# Substitutions in a minibinder against a Pseudomonas epimerase

Target, a Pseudomonas nucleoside-diphosphate-sugar epimerase or possibly one domain of it: MDIAFCCLGTTIKQAGSQDAFKAVDLDMVTAFASRARELGARHLLVISAVGADPQSSTFYNRVKGEMEQALRAQGWPQLTIARPSLLVGSRPETRWVEQLAAPIAKLIPGKYGAIEACHLARALWRLALEEQNGERIVESDELRKLGK

Starting binder, 83 residues: EEEEEEEELEEEAEEELEEIVEEAIEEVEDEEDADLIRQKAEVTLEILKMTKNKEDIKTYLHLLRLLRKRRNPFFFFALFFSN

The predicted pose of the binder on its target:
Amino acid sequence: MDIAFCCLGTTIKQAGSQDAFKAVDLDMVTAFASRARELGARHLLVISAVGADPQSSTFYNRVKGEMEQALRAQGWPQLTIARPSLLVGSRPETRWVEQLAAPIAKLIPGKYGAIEACHLARALWRLALEEQNGERIVESDELRKLGK
Amino acid sequence: EEEEEEEELEEEAEEELEEIVEEAIEEVEDEEDADLIRQKAEVTLEILKMTKNKEDIKTYLHLLRLLRKRRNPFFFFALFFSN
Repeated sequence: MDIAFCCLGTTIKQAGSQDAFKAVDLDMVTAFASRARELGARHLLVISAVGADPQSSTFYNRVKGEMEQALRAQGWPQLTIARPSLLVGSRPETRWVEQLAAPIAKLIPGKYGAIEACHLARALWRLALEEQNGERIVESDELRKLGK
Repeated sequence: EEEEEEEELEEEAEEELEEIVEEAIEEVEDEEDADLIRQKAEVTLEILKMTKNKEDIKTYLHLLRLLRKRRNPFFFFALFFSN
């Protein structure tokens, strides 16, 4: 059984516009998933976000919801949608990041990022080993439990 | 022997990813965006280490090299695993 993990994503600021954000977080994600299917993957795990909803008034959450809908339409035998709340460094407390701007810290482990990354990675791996048909949406509290 | 080759491949993939991350971060002024790039790379690397599969690591390394040639940092956070 072949498993594909999609950790693609950017911020609106990094992408430079809402259209550029959508190009990455929706279009590139769906293109990756289609290629993974062509290569024989049967289980897709994707990183979405808390609040993902194609009807959301928030552009970020709406794009994440649209991404989830597009992946559902691809007919995956097994689809796991993870919705972490704070994993990807959307922390307003970035002052300590300036103190750790040393390139070495960013290359090996980010002090807060490595801890969050380890939890998410462990959770995703455990979900990938589950053999269930269909869609599973895993919210942030369950992700934290699975990552322990 | 297989474990030795796997470990070498993991190190090679980690080095390639670190170079890609460094290049991507140099193009970003915002520390928040740079931190996001580091965190996504770390999640990807941790998942790769859990696979313990030589062929999956080879596939990922090939993908990293293709993405680096295109200079598209957004793609290097995607993984394939085979059984």

The target site spans the N-terminal strand, the loop after it and nearby helices. All structures and binding effects described here are computed, not measured. Each candidate is compared with the parent sequence, the best design up to that point.

## Leu79Met

Binder Leu79 has no assignable contacts, because the starting design lacks a reliable pose. The predicted consequence of Leu79Met for complex formation is negligible. The pose remains uncertain, and the parent sequence stays.

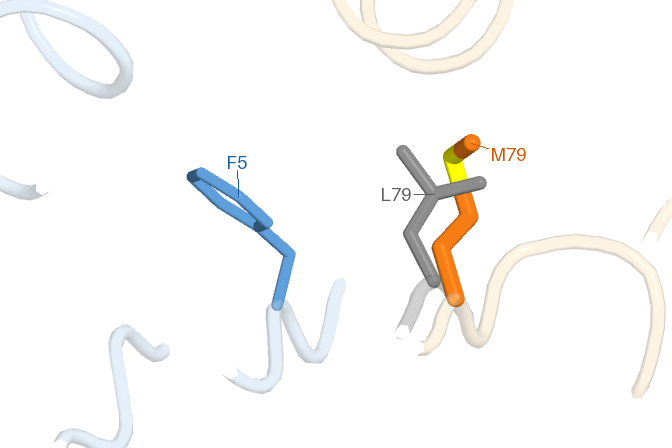
Leu79Met near target Phe5, with the old side chain gray, the new one orange and target residues blue. These views use one predicted model apiece and draw its polar contacts as dashes; the text goes by what most predictions agree on, which may be fewer bonds.

## Asn83Val

The binder's C-terminal Asn83 likewise has no known partner. With Asn83Val, the candidate is a comparable predicted hit to the parent sequence. It still finds no dependable placement and is set aside.

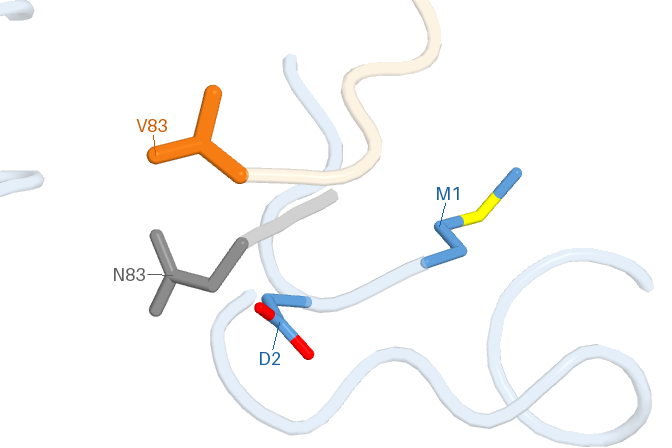
Asn83Val with target Met1 and Asp2.

## Glu42Asp and Ile47Phe

Both positions lie in the binder's second helix, with contacts undefined. When these substitutions are made, predicted binding goes down. Without a trustworthy pose, contacts cannot explain the loss, and neither is kept.

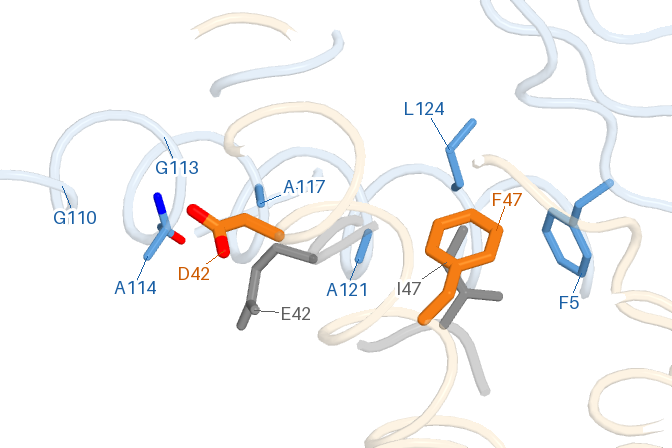
Glu42Asp and Ile47Phe with target Phe5, Ala117, Ala121 and Leu124.

## Gln39Ala and Ile47Leu

Gln39 and Ile47 sit in the same helix, still without established partners. Substituting them brings a large predicted gain in complex formation.

A defined pose emerges: Ala39 rests on target Leu87, and Leu47 lies against target Phe5, Ala121, Leu124 and Trp125. Leucine's branching may suit this hydrophobic patch, and alanine favors helices, but their contributions cannot be separated. This candidate becomes the parent sequence.

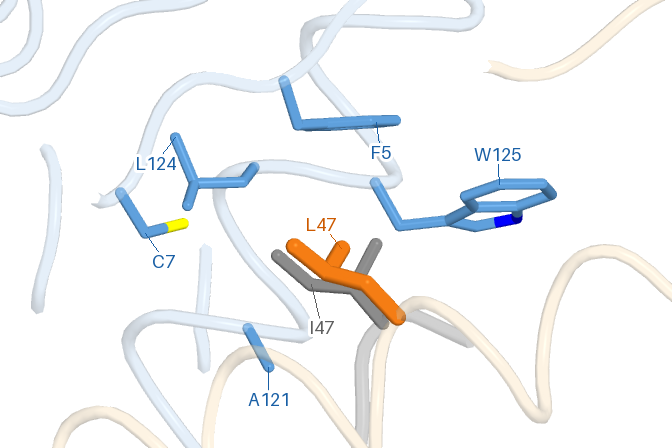
Ile47Leu with target Phe5, Ala121, Leu124 and Trp125.

## Leu79Ala

In the binder's strand, Leu79 packs against target Phe5 and hydrogen-bonds to it backbone to backbone. The Leu79Ala candidate is a weaker predicted hit and is dropped.

Ala79 touches target Phe32 instead, the backbone bond disappears, and binder Leu47 loses target Trp125. Although binder Phe80 and Phe81 gain contacts, a larger side chain at 79 probably helps hold the strand in register.

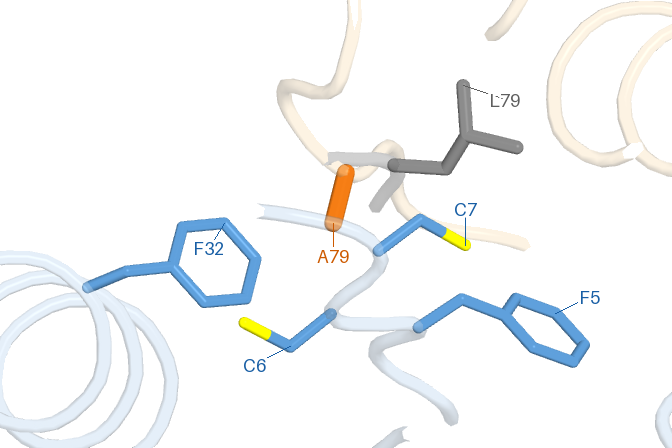
Leu79Ala with target Phe5, Cys7 and Phe32.

## Arg38Asp

Arg38, in the binder's second helix, makes no persistent target contact. Substituting aspartate lowers predicted binding, so the parent sequence stands.

Asp38 has no partner either, but binder Lys40 loses its hydrogen bond to the target Gly9 backbone, and Leu47 loses target Trp125. The effect appears indirect, perhaps because aspartate is a poor helix former and adds charge to an already acidic binder.

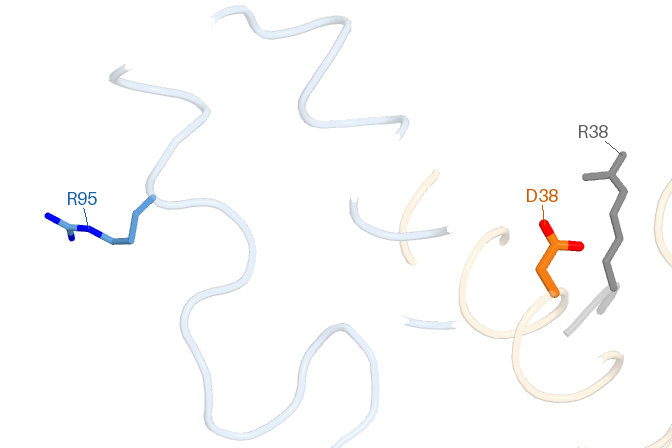
Arg38Asp with target Arg95.

## Glu14Gln

Glu14, in the binder's first helix, only grazes target Arg91. Glu14Gln makes essentially no difference to predicted complex formation and is not adopted. Gln14 has no lasting contact, while binder Asp33 picks up target Gln14. The charge here seems dispensable.

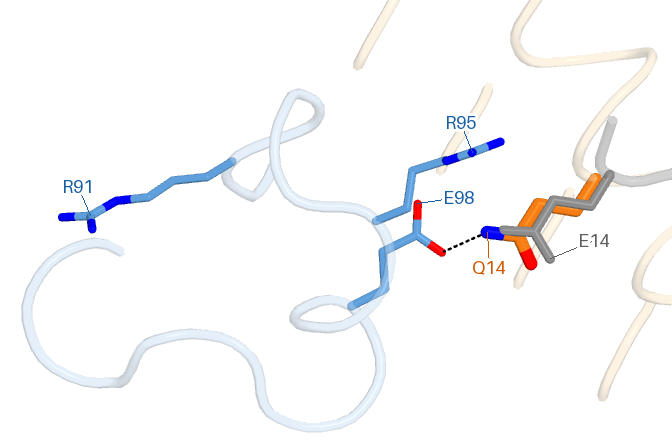
Glu14Gln with target Arg91, Arg95 and Glu98.

## Phe81Leu

Binder Phe81 forms backbone hydrogen bonds with target Asp2 and Ile3 and packs against target Phe5 and Trp125. With Phe81Leu, the predicted hit is comparable to the parent sequence, which is retained. Leucine preserves all these contacts, suggesting that an aromatic ring is unnecessary.

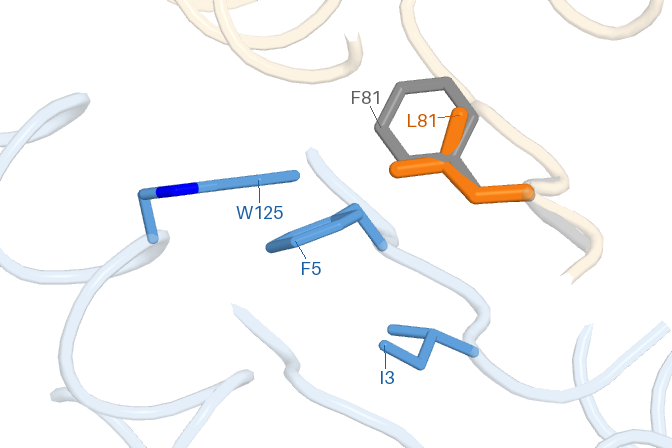
Phe81Leu with target Ile3, Phe5 and Trp125.

## Phe80Tyr

Phe80, also in the binder's strand, contacts target Met1, Phe32 and Ala36. With tyrosine in its place, predicted binding goes up.

Tyr80 hydrogen-bonds to target Asp2 and the backbones of Leu39 and Ala41, and packs against these residues and Ala36. The hydroxyl probably anchors the ring where hydrophobic surface meets polar groups. Elsewhere, binder Lys40 switches its hydrogen bond from target Gly9 to Cys7, and Phe81 loses its bond to target Asp2. Phe80Tyr is carried forward.

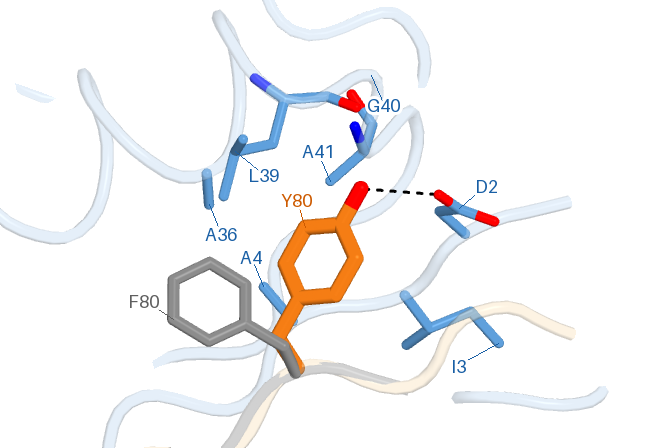
Phe80Tyr with target Asp2, Ala36, Leu39 and Ala41.

## Ala39Trp and Val43Ile

On the binder's second helix, Ala39 touches target Leu87 and Val88, while Val43 touches target Leu87, Ala117 and Ala121. The predicted consequence of substituting both is a gain in complex formation.

Trp39 hydrogen-bonds to the target Ile115 backbone and lies on Ala117 and Leu120. Ile43 meets target Ile47, Ala117, Leu120 and Ala121. The larger side chains plausibly fill this hydrophobic surface better, though neither can be credited alone. Both join the parent sequence.

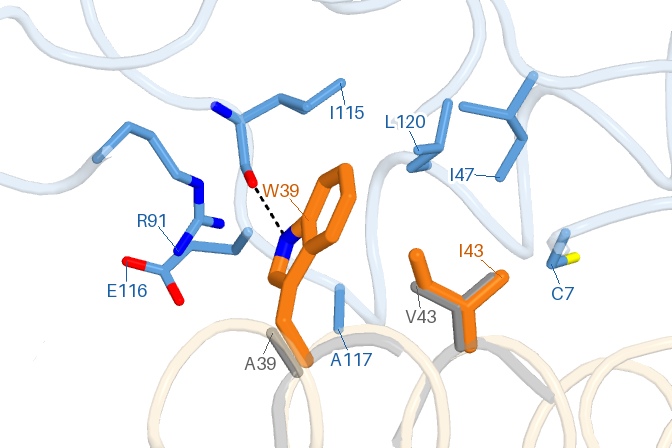
Ala39Trp and Val43Ile with target Ile47, Ile115, Ala117 and Leu120.

## Ile43Tyr and Leu47Met

Binder Ile43 and Leu47 together cover target Phe5, Ile47 and the helix face from Ala117 to Trp125. With Ile43Tyr and Leu47Met, the candidate is a far weaker predicted hit and is discarded.

The pose shifts. Tyr43 reaches target Cys7 and Leu124, Met47 gives up Leu124, and binder Phe74 and Phe75 lose target Met28 and Leu8, respectively. Tyrosine may be too bulky here, but methionine could also contribute.

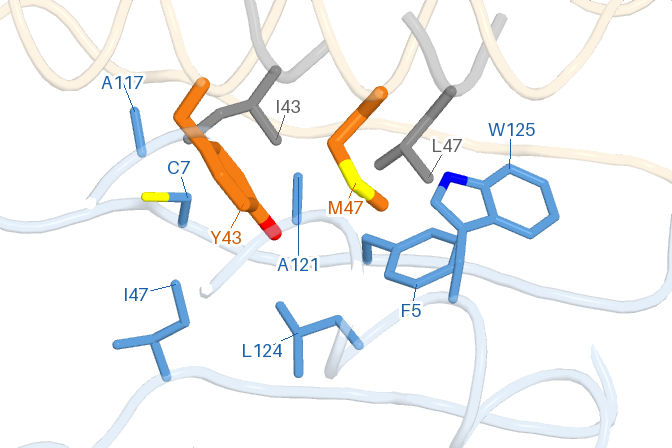
Ile43Tyr and Leu47Met with target Phe5, Cys7, Ile47, Leu124 and Trp125.

## Val28Asn and Glu42Tyr

Val28, in a binder loop, rests against target Gln14, and helical Glu42 against target Ala117. When both substitutions are made, predicted binding falls sharply, and the parent sequence stays.

Asn28 scarcely reaches target Gln14, and binder Phe75 loses target Leu8. Tyr42 spreads over target Ile104, Ala114, Ala117 and Cys118, so broader contact does not ensure improvement. Weaker loop packing or a poorly accommodated ring could be responsible.

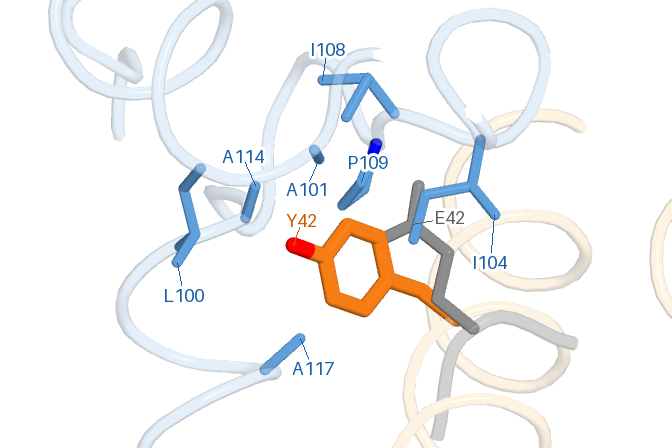
Glu42Tyr with target Ile104, Ala114 and Ala117.

## Lys40Arg

Binder Lys40 hydrogen-bonds to the target Cys7 backbone and packs against Gly9. Lys40Arg yields a predicted gain in complex formation.

Arg40 bonds to the backbones of target Cys7, Leu8 and Gly9, and packs on Leu8 and Gly9. Its guanidinium group can donate hydrogen bonds across a wider span, which likely outweighs the nearby positive charge of target Lys64. Binder Ile37 and Phe75 also gain target Gln14 and Phe32, respectively. The substitution is kept.

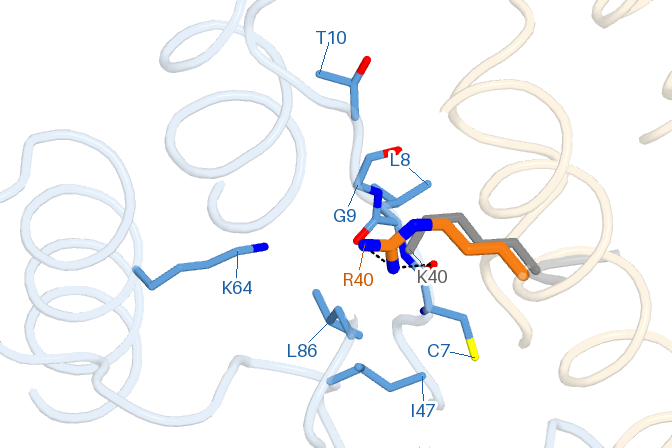
Lys40Arg with target Cys7, Leu8, Gly9 and Lys64.

## Asp33Ala and Asp35Glu

Binder Asp33 hydrogen-bonds to target Thr11 and the Gln14 backbone, while Asp35 has no stable partner. The doubly substituted candidate is a comparable predicted hit and is not adopted.

Ala33 exchanges those bonds for packing on target Gln14, and Glu35 brushes target Pro109. The bonds may contribute little, or improved helix propensity may offset their loss.

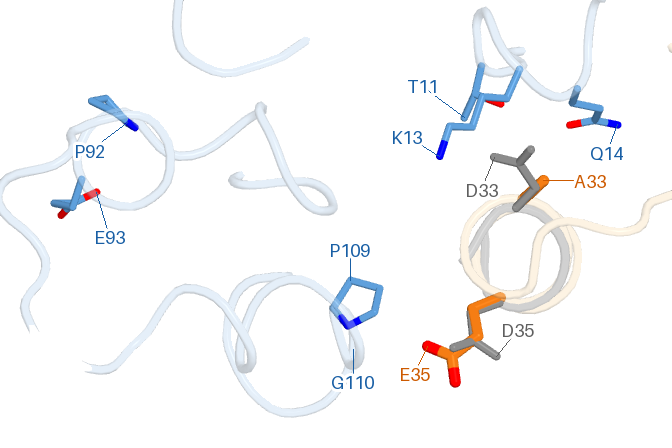
Asp33Ala and Asp35Glu with target Thr11, Gln14 and Pro109.

## Phe77Trp and Tyr80Glu

Binder Phe77 shares a backbone hydrogen bond with target Cys7 and packs on Cys7 and Leu8. Tyr80 engages target Asp2, Ala36, Leu39 and Ala41. With these substitutions, predicted binding drops steeply, and both are rejected.

Trp77 retains only the backbone bond. Glu80 loses the tyrosine's hydrogen bonds and lies against target Met1 and Phe32, while binder Arg40 loses part of its grip on the target loop. A carboxylate probably suits this hydrophobic surface near Asp2 poorly, although Trp77 may share the blame.

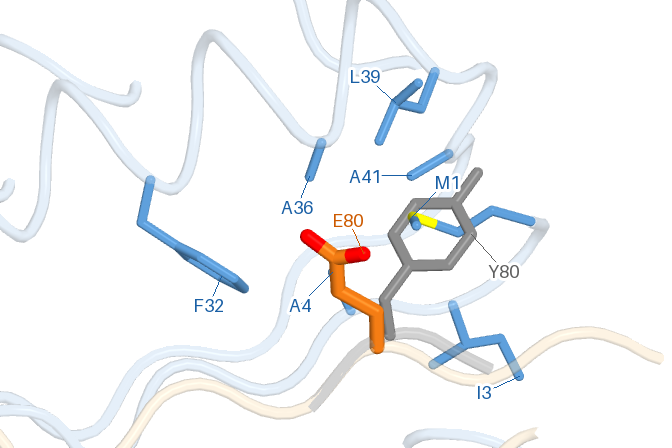
Tyr80Glu with target Met1, Phe32, Ala36, Leu39 and Ala41.

## Phe81Ile

Binder Phe81 now bonds to the target Ile3 backbone and still packs against Phe5 and Trp125. Phe81Ile leaves predicted complex formation about the same and is not kept. Ile81 preserves the Ile3 and Phe5 contacts, while binder Thr51 meets target Trp125, possibly compensating for the missing ring.

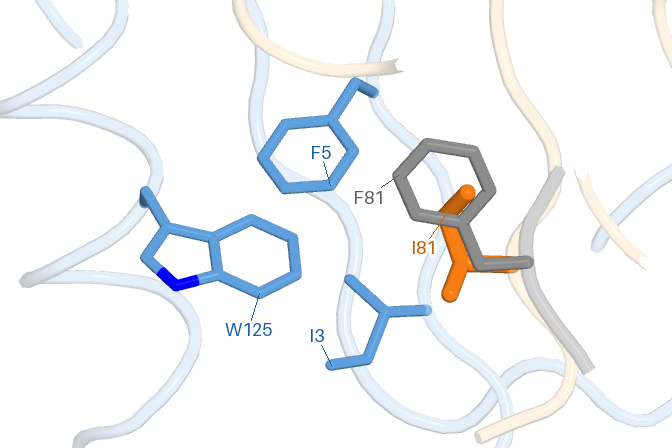
Phe81Ile with target Ile3, Phe5 and Trp125.

## What the target wants from a binder

The best design carries Gln39Trp, Lys40Arg, Val43Ile, Ile47Leu and Phe80Tyr. It has a confidently modelled interface and far better predicted binding than the start.

Final sequence: EEEEEEEELEEEAEEELEEIVEEAIEEVEDEEDADLIRWRAEITLELLKMTKNKEDIKTYLHLLRLLRKRRNPFFFFALYFSN

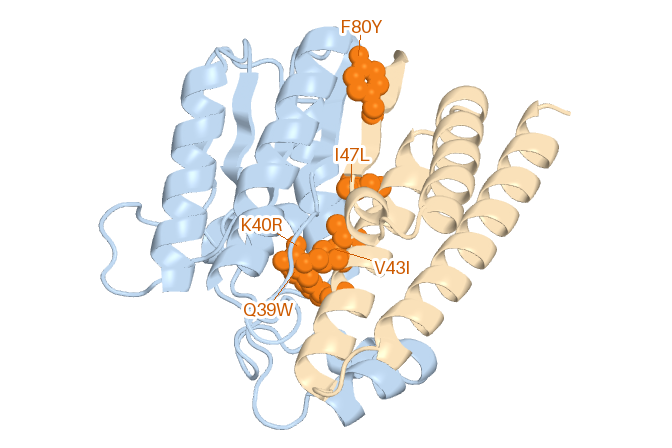
The final complex, with the target pale blue, the binder pale orange and side chains that differ from the start as orange spheres.

The predictions favor a hydrophobic helix face, with binder Trp39, Ile43 and Leu47 covering the target surface from Ala117 to Trp125 and the adjacent Phe5. Arginine is preferred to lysine at binder position 40, facing the backbone of the target's Cys7–Gly9 loop.

They also favor backbone pairing between binder residues 77–83 and the target's N-terminal strand. Position 79 does better with leucine than alanine, 80 prefers tyrosine's ring and hydroxyl, and 81 accepts phenylalanine, leucine or isoleucine. Binder Phe74, Phe75 and Phe77 add packing around target Leu8 and Met28.

The predictions argue against shrinking binder Leu79 or placing aspartate at 38. They most strongly disfavor Ile43Tyr with Leu47Met, Val28Asn with Glu42Tyr, and Phe77Trp with Tyr80Glu, each assessed only as a pair.